The target is a HicB family antitoxin from a type II toxin-antitoxin system, or possibly one domain of it: MKKYKIYFRINEYLMINNYEEIKGDLDSRVIAGKDEDDAISKLRKSLERYMKGTETRTYDLEIGSVEER

The starting binder is a nanobody: QVQLQESGGGLVQAGGSLRLSCAASGKTARIYAMGWFRQAPGKEREFVGAIGWDSGLTSYADSVKDRFTISRDNAKNTVYLEMNNLKPEDTAVYYCAAASRFAKSFSSPGKYDYWGQGTQVTVSS

The two are predicted to dock like this:
Amino acid sequence: MKKYKIYFRINEYLMINNYEEIKGDLDSRVIAGKDEDDAISKLRKSLERYMKGTETRTYDLEIGSVEER
Amino acid sequence: QVQLQESGGGLVQAGGSLRLSCAASGKTARIYAMGWFRQAPGKEREFVGAIGWDSGLTSYADSVKDRFTISRDNAKNTVYLEMNNLKPEDTAVYYCAAASRFAKSFSSPGKYDYWGQGTQVTVSS
């Protein structure tokens, strides 16, 4: 297992009249994984509760840079 | 390094239905959105629709709205294009594409980093 610092944004879409896109703030976490792809997949799962949509809001996870630590 | 493989194309009579599949493999964890495009002979590649990977939010070209539906199965890394009430003008090679970054609109081919090889759909009158 290696450790990866993963930079990401949780982008929000407001579904009122027309879609309004709100780019999330840049955030980061250190995640252990077999490789970069595995670490990103684990990150995605860990973020699921913050990405639960409502009638008016939905989310997509944008992965930025990844640094092996 | 994402590989995309379309399937489900074929010959169908006007008014019929088809479901296309696009299976993603390789380093799929970065996928942000998936799109469907089509290209008829002698024409430019045309946007059909797109879906956000996590959100499931869909958008469609006006020409296919209300007839085509995009869905996803993230556990299988697969998106689907369900085509109903097909018309001869829907005849084309259909391409699946994947984007790894945010875009204000996914209707432009330039927003997509990876492309499948395409699958032929032929609608006879």

The site spans a target helix carrying E36, D37, I40 and R44, a strand running from T58 to G64, and neighbouring strand residues such as N11, Y13 and E21. Much of this surface is acidic. The nanobody reaches the helix mainly with CDR1, and all three CDR loops meet the strands. Residues are numbered sequentially along each chain, not by an antibody scheme. Nothing here is measured: every structure and binding effect is a computational prediction.

Do the binder replacements I31->Q and D54->E raise, lower or preserve predicted binding? They lower it sharply. In CDR2, D54 forms a salt bridge with the target's R44, rests against M51 and D60, and hydrogen-bonds to the L61 backbone, while I31 in CDR1 only grazes R44. The variant has no reliable pose. Glutamate keeps the charge but may be too long, though either replacement could be responsible.

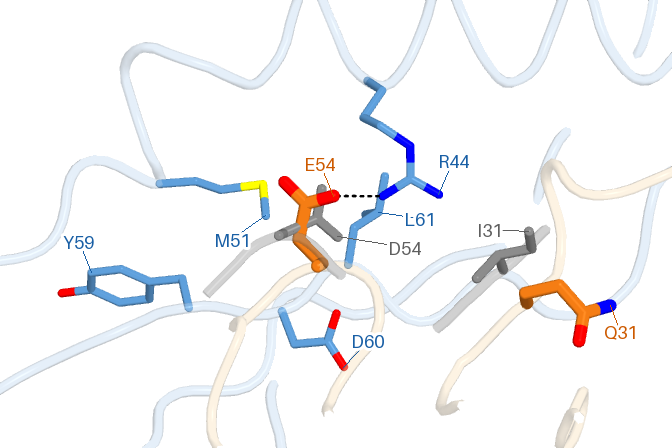
D54->E and I31->Q near the target's R44, M51, D60 and L61, with old side chains gray, new ones orange and target residues blue. In every panel, a dashed line is a polar contact in that particular model; a bond that most other predictions lack is treated as absent in the text.

Would you keep a G26->D variant or drop it? Drop it; predicted binding suffers badly. G26 in CDR1 just brushes the target's D37, and with aspartate the model cannot place the binder convincingly. The new acid may repel D37, or the loop may need glycine's flexibility.

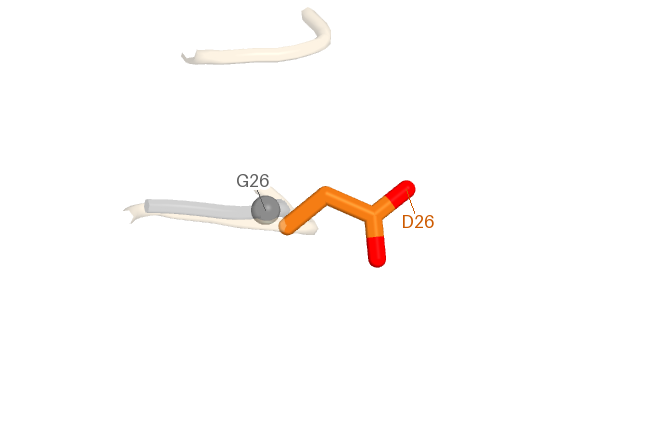
G26->D laid onto the earlier design's pose, with no target residue close enough to draw.

With S55->G, does predicted binding drop? Yes, steeply. S55 in CDR2 lies against the target's T58, pairs backbone to backbone with Y59 and hydrogen-bonds to D60. Glycine removes the hydroxyl and loosens the backbone, either of which might explain why no dependable pose remains.

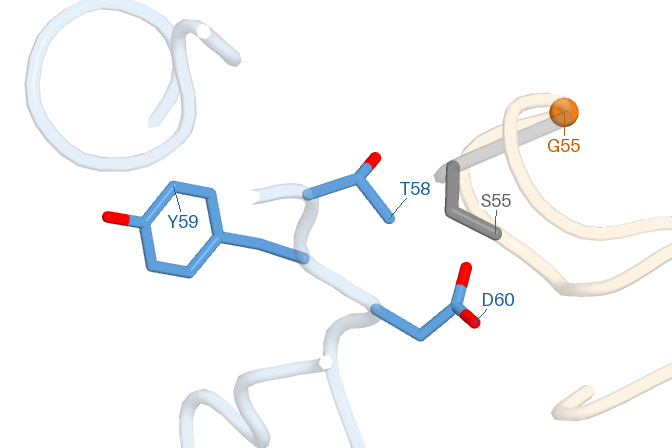
S55->G laid onto the earlier design's pose, beside the target's T58, Y59 and D60.

What does S100->W do to predicted binding? Essentially nothing. S100 in CDR3 skims the target's I63, and tryptophan does little more, skimming E62 and I63. The binder's F102 picks up contact with K23, but the starting design stays in the lead.

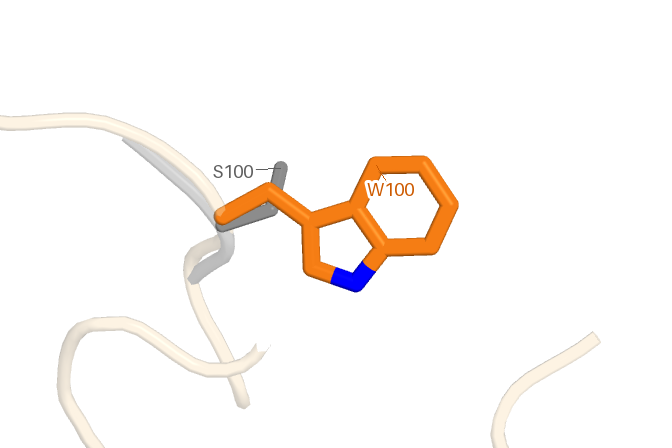
S100->W, with no target residue close enough to draw.

Is W53->R expected to raise, lower or preserve binding? It raises it. W53 in CDR2 makes only glancing contact with the target's R44 and D60, whereas arginine packs against R44. Two positive charges together look unpromising, but arginines can stack their flat ends, and the acidic surroundings may offset the repulsion. This variant becomes the best design so far.

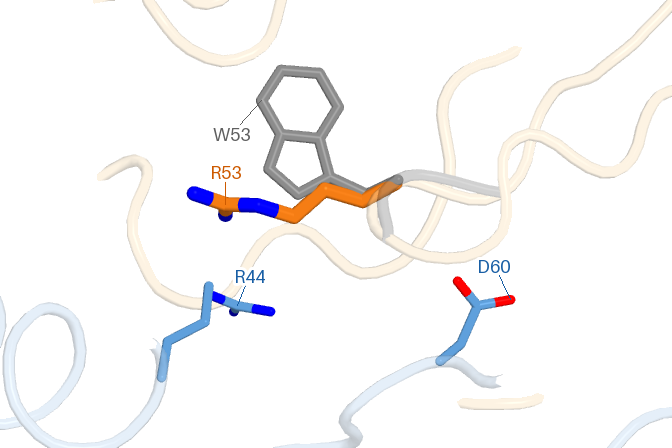
W53->R beside the target's R44 and D60.

Is D54->W one to keep or drop? Drop it; computed binding falls a long way. Aspartate's salt bridge to the target's R44 is no longer possible, and no credible pose emerges. The indole ring is probably too bulky for the space among R44, M51 and D60.

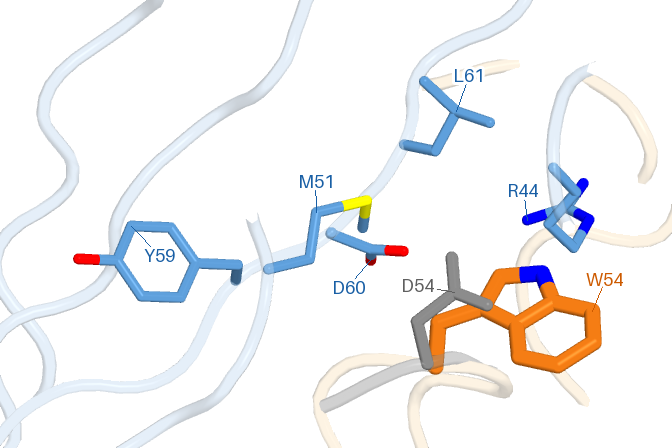
D54->W among the target's R44, M51, Y59, D60 and L61.

Does modelled binding drop with R30->D and D54->Y together? Yes, by a wide margin, and the pose becomes uncertain. R30 in CDR1 forms a salt bridge with the target's E36, lies against I63 and hydrogen-bonds to the G64 backbone. Aspartate there could repel E36, while tyrosine puts another large ring at 54. Their effects cannot be separated.

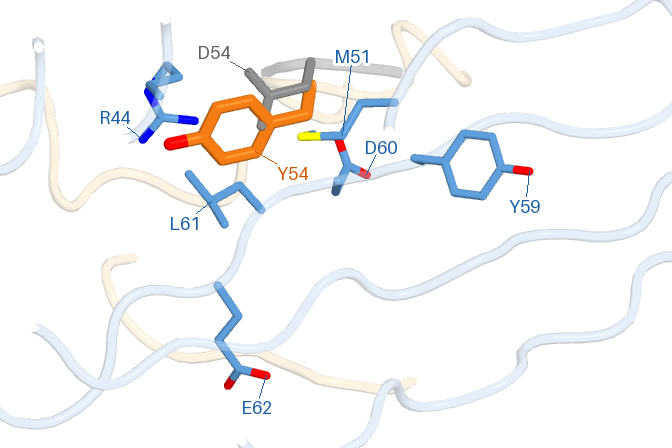
D54->Y laid onto the earlier design's pose, near the target's R44, M51, D60 and L61.

How about G52->S with K104->H? Predicted binding is about the same. Position 52 in CDR2 hardly meets the target's D60 as either residue. In CDR3, histidine turns lysine's faint contact with E21 into a hydrogen bond, but the binder's S55 loses a backbone hydrogen bond to T58. Neither replacement is carried forward.

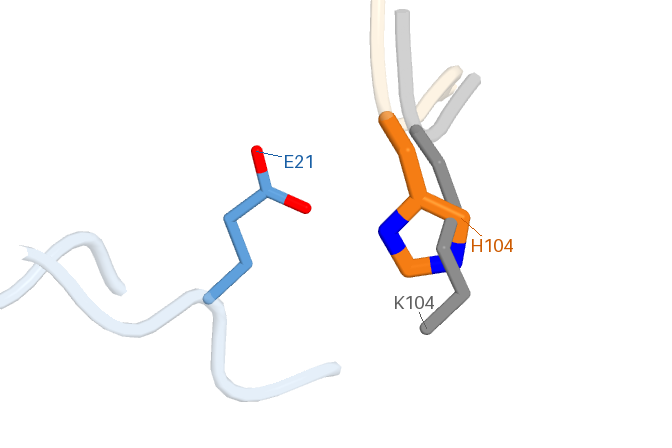
K104->H beside the target's E21.

Does T28->S raise, lower or preserve computed binding? It lowers it greatly. T28 in CDR1 hydrogen-bonds through its backbone to the target's D37, which serine could also do, yet the variant finds no trustworthy pose. The contacts don't explain this, though threonine's branching may help shape the loop.

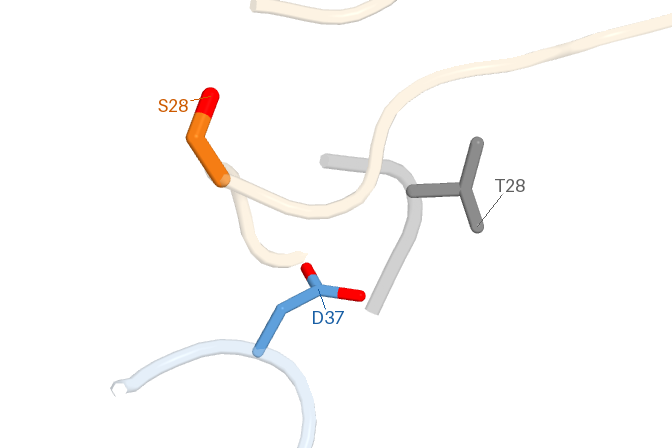
T28->S laid onto the earlier design's pose, next to the target's D37.

Would you keep or drop D54->S with F102->Y? Keep them; predicted binding improves. Serine gives up the salt bridge to the target's R44 and contacts with M51 and L61, but retains the backbone hydrogen bond to D60 and removes a negative charge from beside it. In CDR3, F102 rested on E21 and made a backbone hydrogen bond to E62. Tyrosine instead hydrogen-bonds to E21 and packs against E21, K23 and E62.

CDR1 gains too: K27 meets the target's D37, R30 meets I40, and the I31 backbone hydrogen-bonds to R44. Neither replacement can take sole credit, and both go into the best design so far.

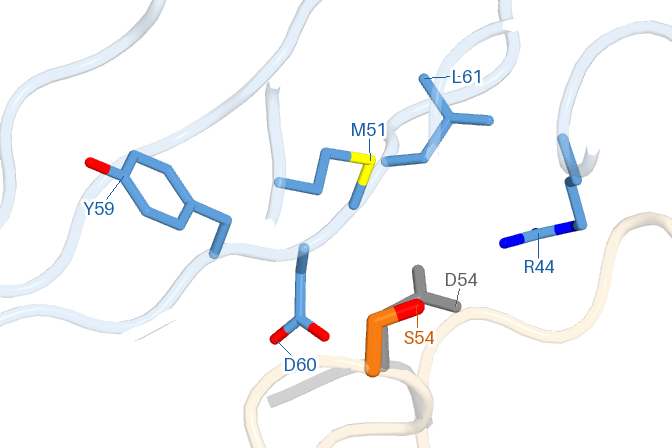
D54->S near the target's R44, M51, D60 and L61.

Does K104->N make predicted binding drop? No, it holds steady. Lysine only brushes the target's Y19 and E21, and asparagine only brushes E21, so there seems little to lose. The best design so far keeps K104.

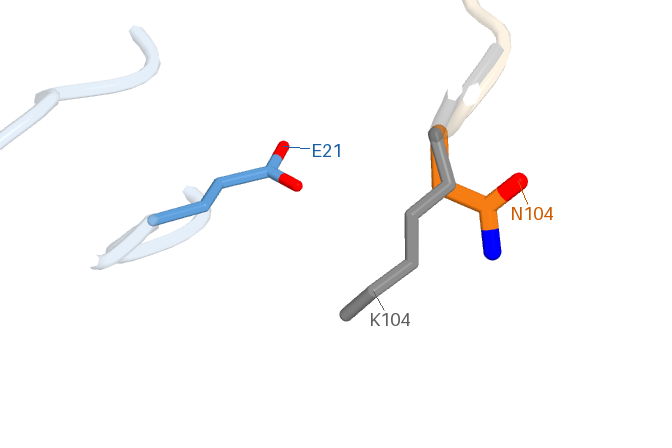
K104->N near the target's E21.

What do A29->N and R53->E do to modelled binding? They impair it severely. In CDR1, asparagine keeps alanine's packing on the target's D37 and I40 and adds a hydrogen bond to S41, but the neighbouring T28 loses its bond to D37. Glutamate at 53 leaves R44, despite their opposite charges, and scarcely reaches D60. The lost arginine packing may matter, but this pair does not isolate it.

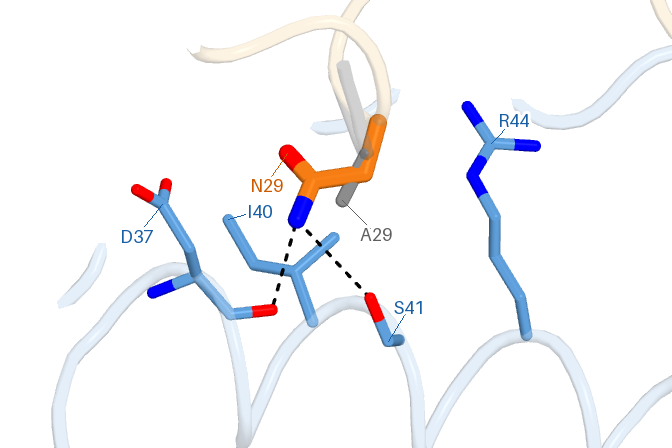
A29->N against the target's D37, I40, S41 and R44.

Is predicted binding raised, lowered or preserved by S54->M? It is lowered. Methionine keeps the backbone hydrogen bond to the target's D60 and reaches M51, but the binder's S55 loses its packing on Y59. A longer side chain may nudge the loop off the strand, consistent with the other large residues tried at 54.

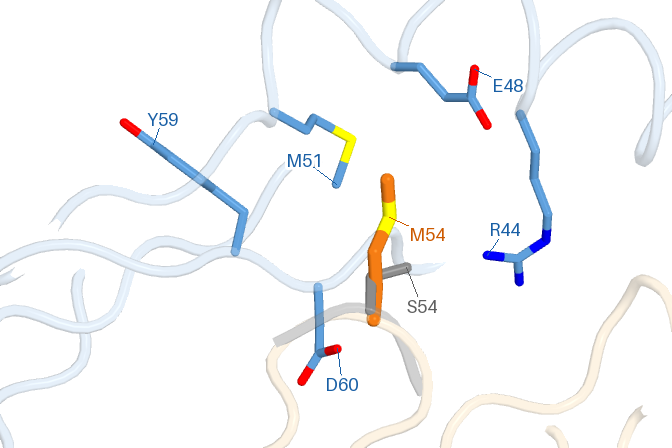
S54->M near the target's R44, M51, Y59 and D60.

Keep or drop R53->L? Drop it; binding is expected to suffer heavily. Where arginine packed on the target's R44, leucine makes no lasting contact. The binder's Y32 trades its hydrogen bond to N11 for one to D60, and S55 comes away from Y13 and Y59. Arginine's reach and charge may help seat both loops.

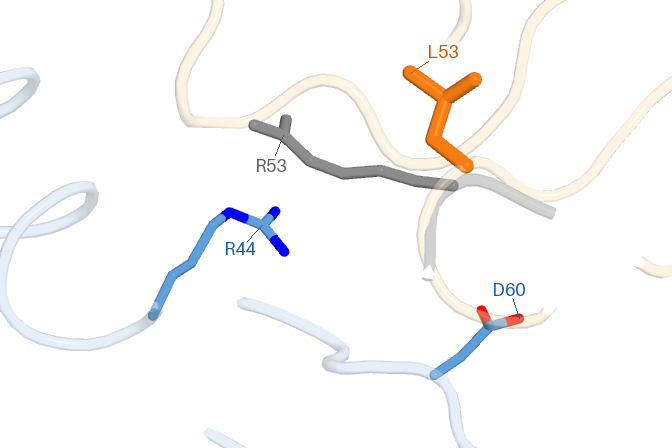
R53->L near the target's R44 and D60.

With Y32->L and Y102->E, does computed binding drop? Yes, substantially. Y32 in CDR1 hydrogen-bonds to the target's N11 and Y13 and lies across D60, L61 and E62, while leucine merely grazes L61. Glutamate at 102 still touches E62, but loses the bond to E21 and brings negative charge close to both acids. Both replacements plausibly contribute.

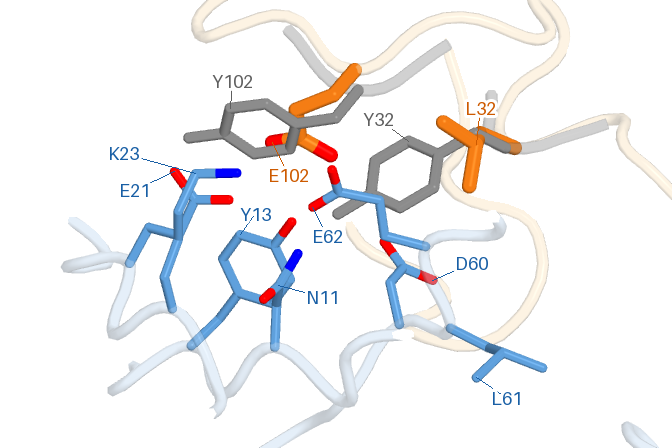
Y102->E and Y32->L facing the target's N11, Y13, E21, K23 and D60 to E62.

And the effect of R53->E with S55->M? Predicted binding is much weaker, with no reliable pose. R53 had packed on the target's R44, and S55 had nestled against Y13, T58 and Y59 while hydrogen-bonding along the strand. Methionine is larger and lacks a hydroxyl, so it may fit poorly, but the charge reversal could also be the cause.

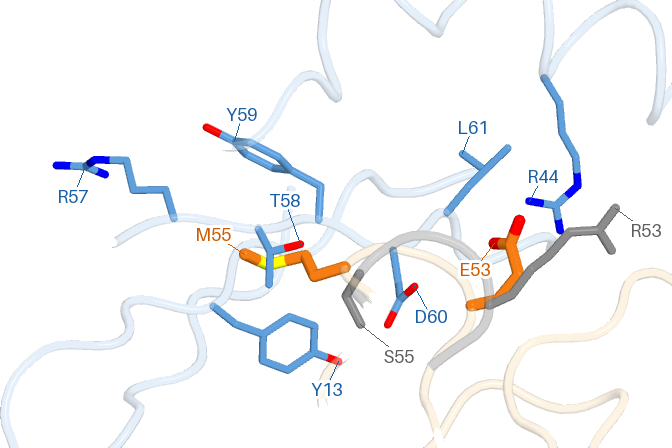
S55->M and R53->E laid onto the earlier design's pose, near the target's Y13, R44 and T58 to D60.

Do S55->K and L57->F raise, lower or preserve modelled binding? They lower it drastically. Lysine loses serine's hydrogen bonds and is left skimming the target's T58. L57 in CDR2 packed on Y13, M15 and Y19, but phenylalanine keeps only Y19. CDR1 also sheds contacts with N11, R44 and I63, suggesting that the added bulk shifts the whole binder.

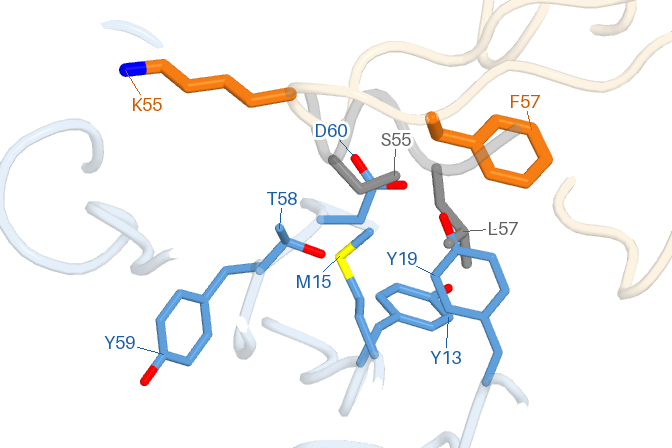
S55->K and L57->F beside the target's Y13, M15, Y19 and T58 to D60.

Would you keep I31->L with Y102->I, or drop them? Drop them; predicted binding is far poorer. Leucine preserves the backbone hydrogen bond to the target's R44. Isoleucine keeps E62 but loses E21 and K23, and the binder's Y32 slips from N11 and L61. The missing ring and hydroxyl at 102 are likely suspects, although neither replacement is tested alone.

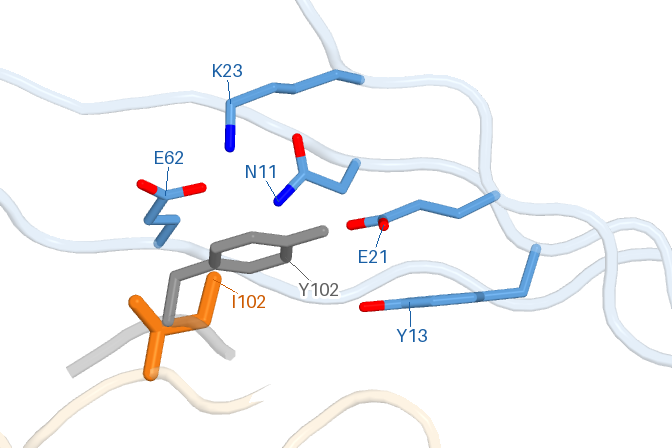
Y102->I near the target's E21, K23 and E62.

Does predicted binding drop with K27->W and Y32->T? Yes, a great deal. In CDR1, tryptophan keeps lysine's contact with the target's D37 and adds D35. Threonine, however, loses the bonds to N11 and Y13 and only brushes L61. Its hydroxyl probably cannot reach where tyrosine's does, though tryptophan may share the blame.

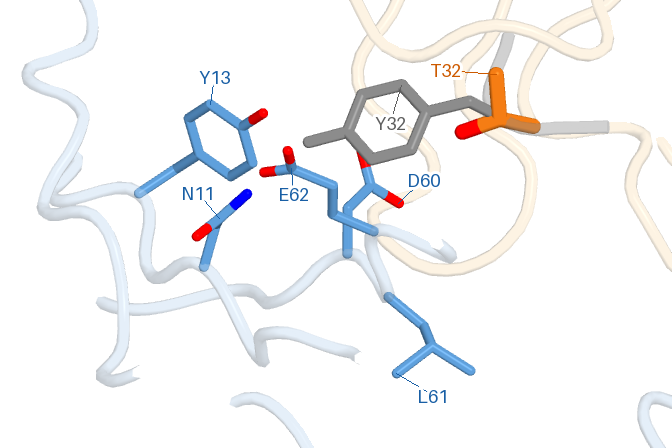
Y32->T facing the target's N11, Y13, D60, L61 and E62.

The best design overall carries W53->R, D54->S and F102->Y. It has a confidently modelled interface and is predicted to bind far better than the start: QVQLQESGGGLVQAGGSLRLSCAASGKTARIYAMGWFRQAPGKEREFVGAIGRSSGLTSYADSVKDRFTISRDNAKNTVYLEMNNLKPEDTAVYYCAAASRYAKSFSSPGKYDYWGQGTQVTVSS

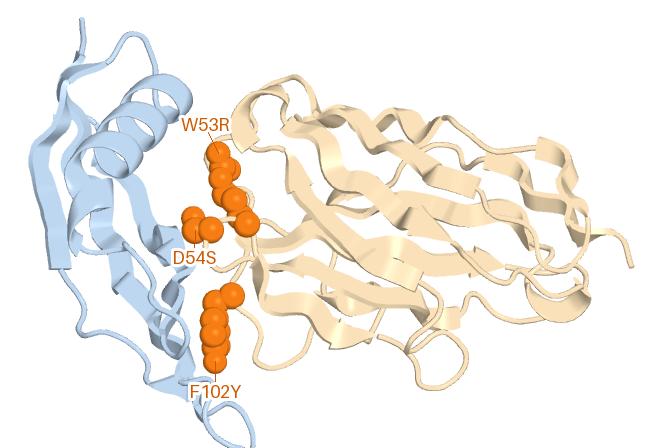
The final complex, with the target pale blue, the binder pale orange and the side chains that differ from the start as orange spheres.

Against the target's helix, the predictions favor a CDR1 that keeps G26 and T28, offers backbone hydrogen bonds to D37 and R44, and reaches E36 with R30. On the strands, they favor tyrosines at binder positions 32 and 102, whose rings cover the surface while their hydroxyls can reach N11, Y13 and E21. In CDR2, they favor arginine at 53 against the target's R44, a small residue at 54, serine at 55 along T58 to D60, and leucine at 57 against Y13, M15 and Y19.

Binder positions 52, 100 and 104 appear tolerant of the replacements tried. The predictions argue against bulk at 54 or 55, loss of either aromatic ring, and new negative charge near the target's acids, though several of these lessons rest on paired replacements.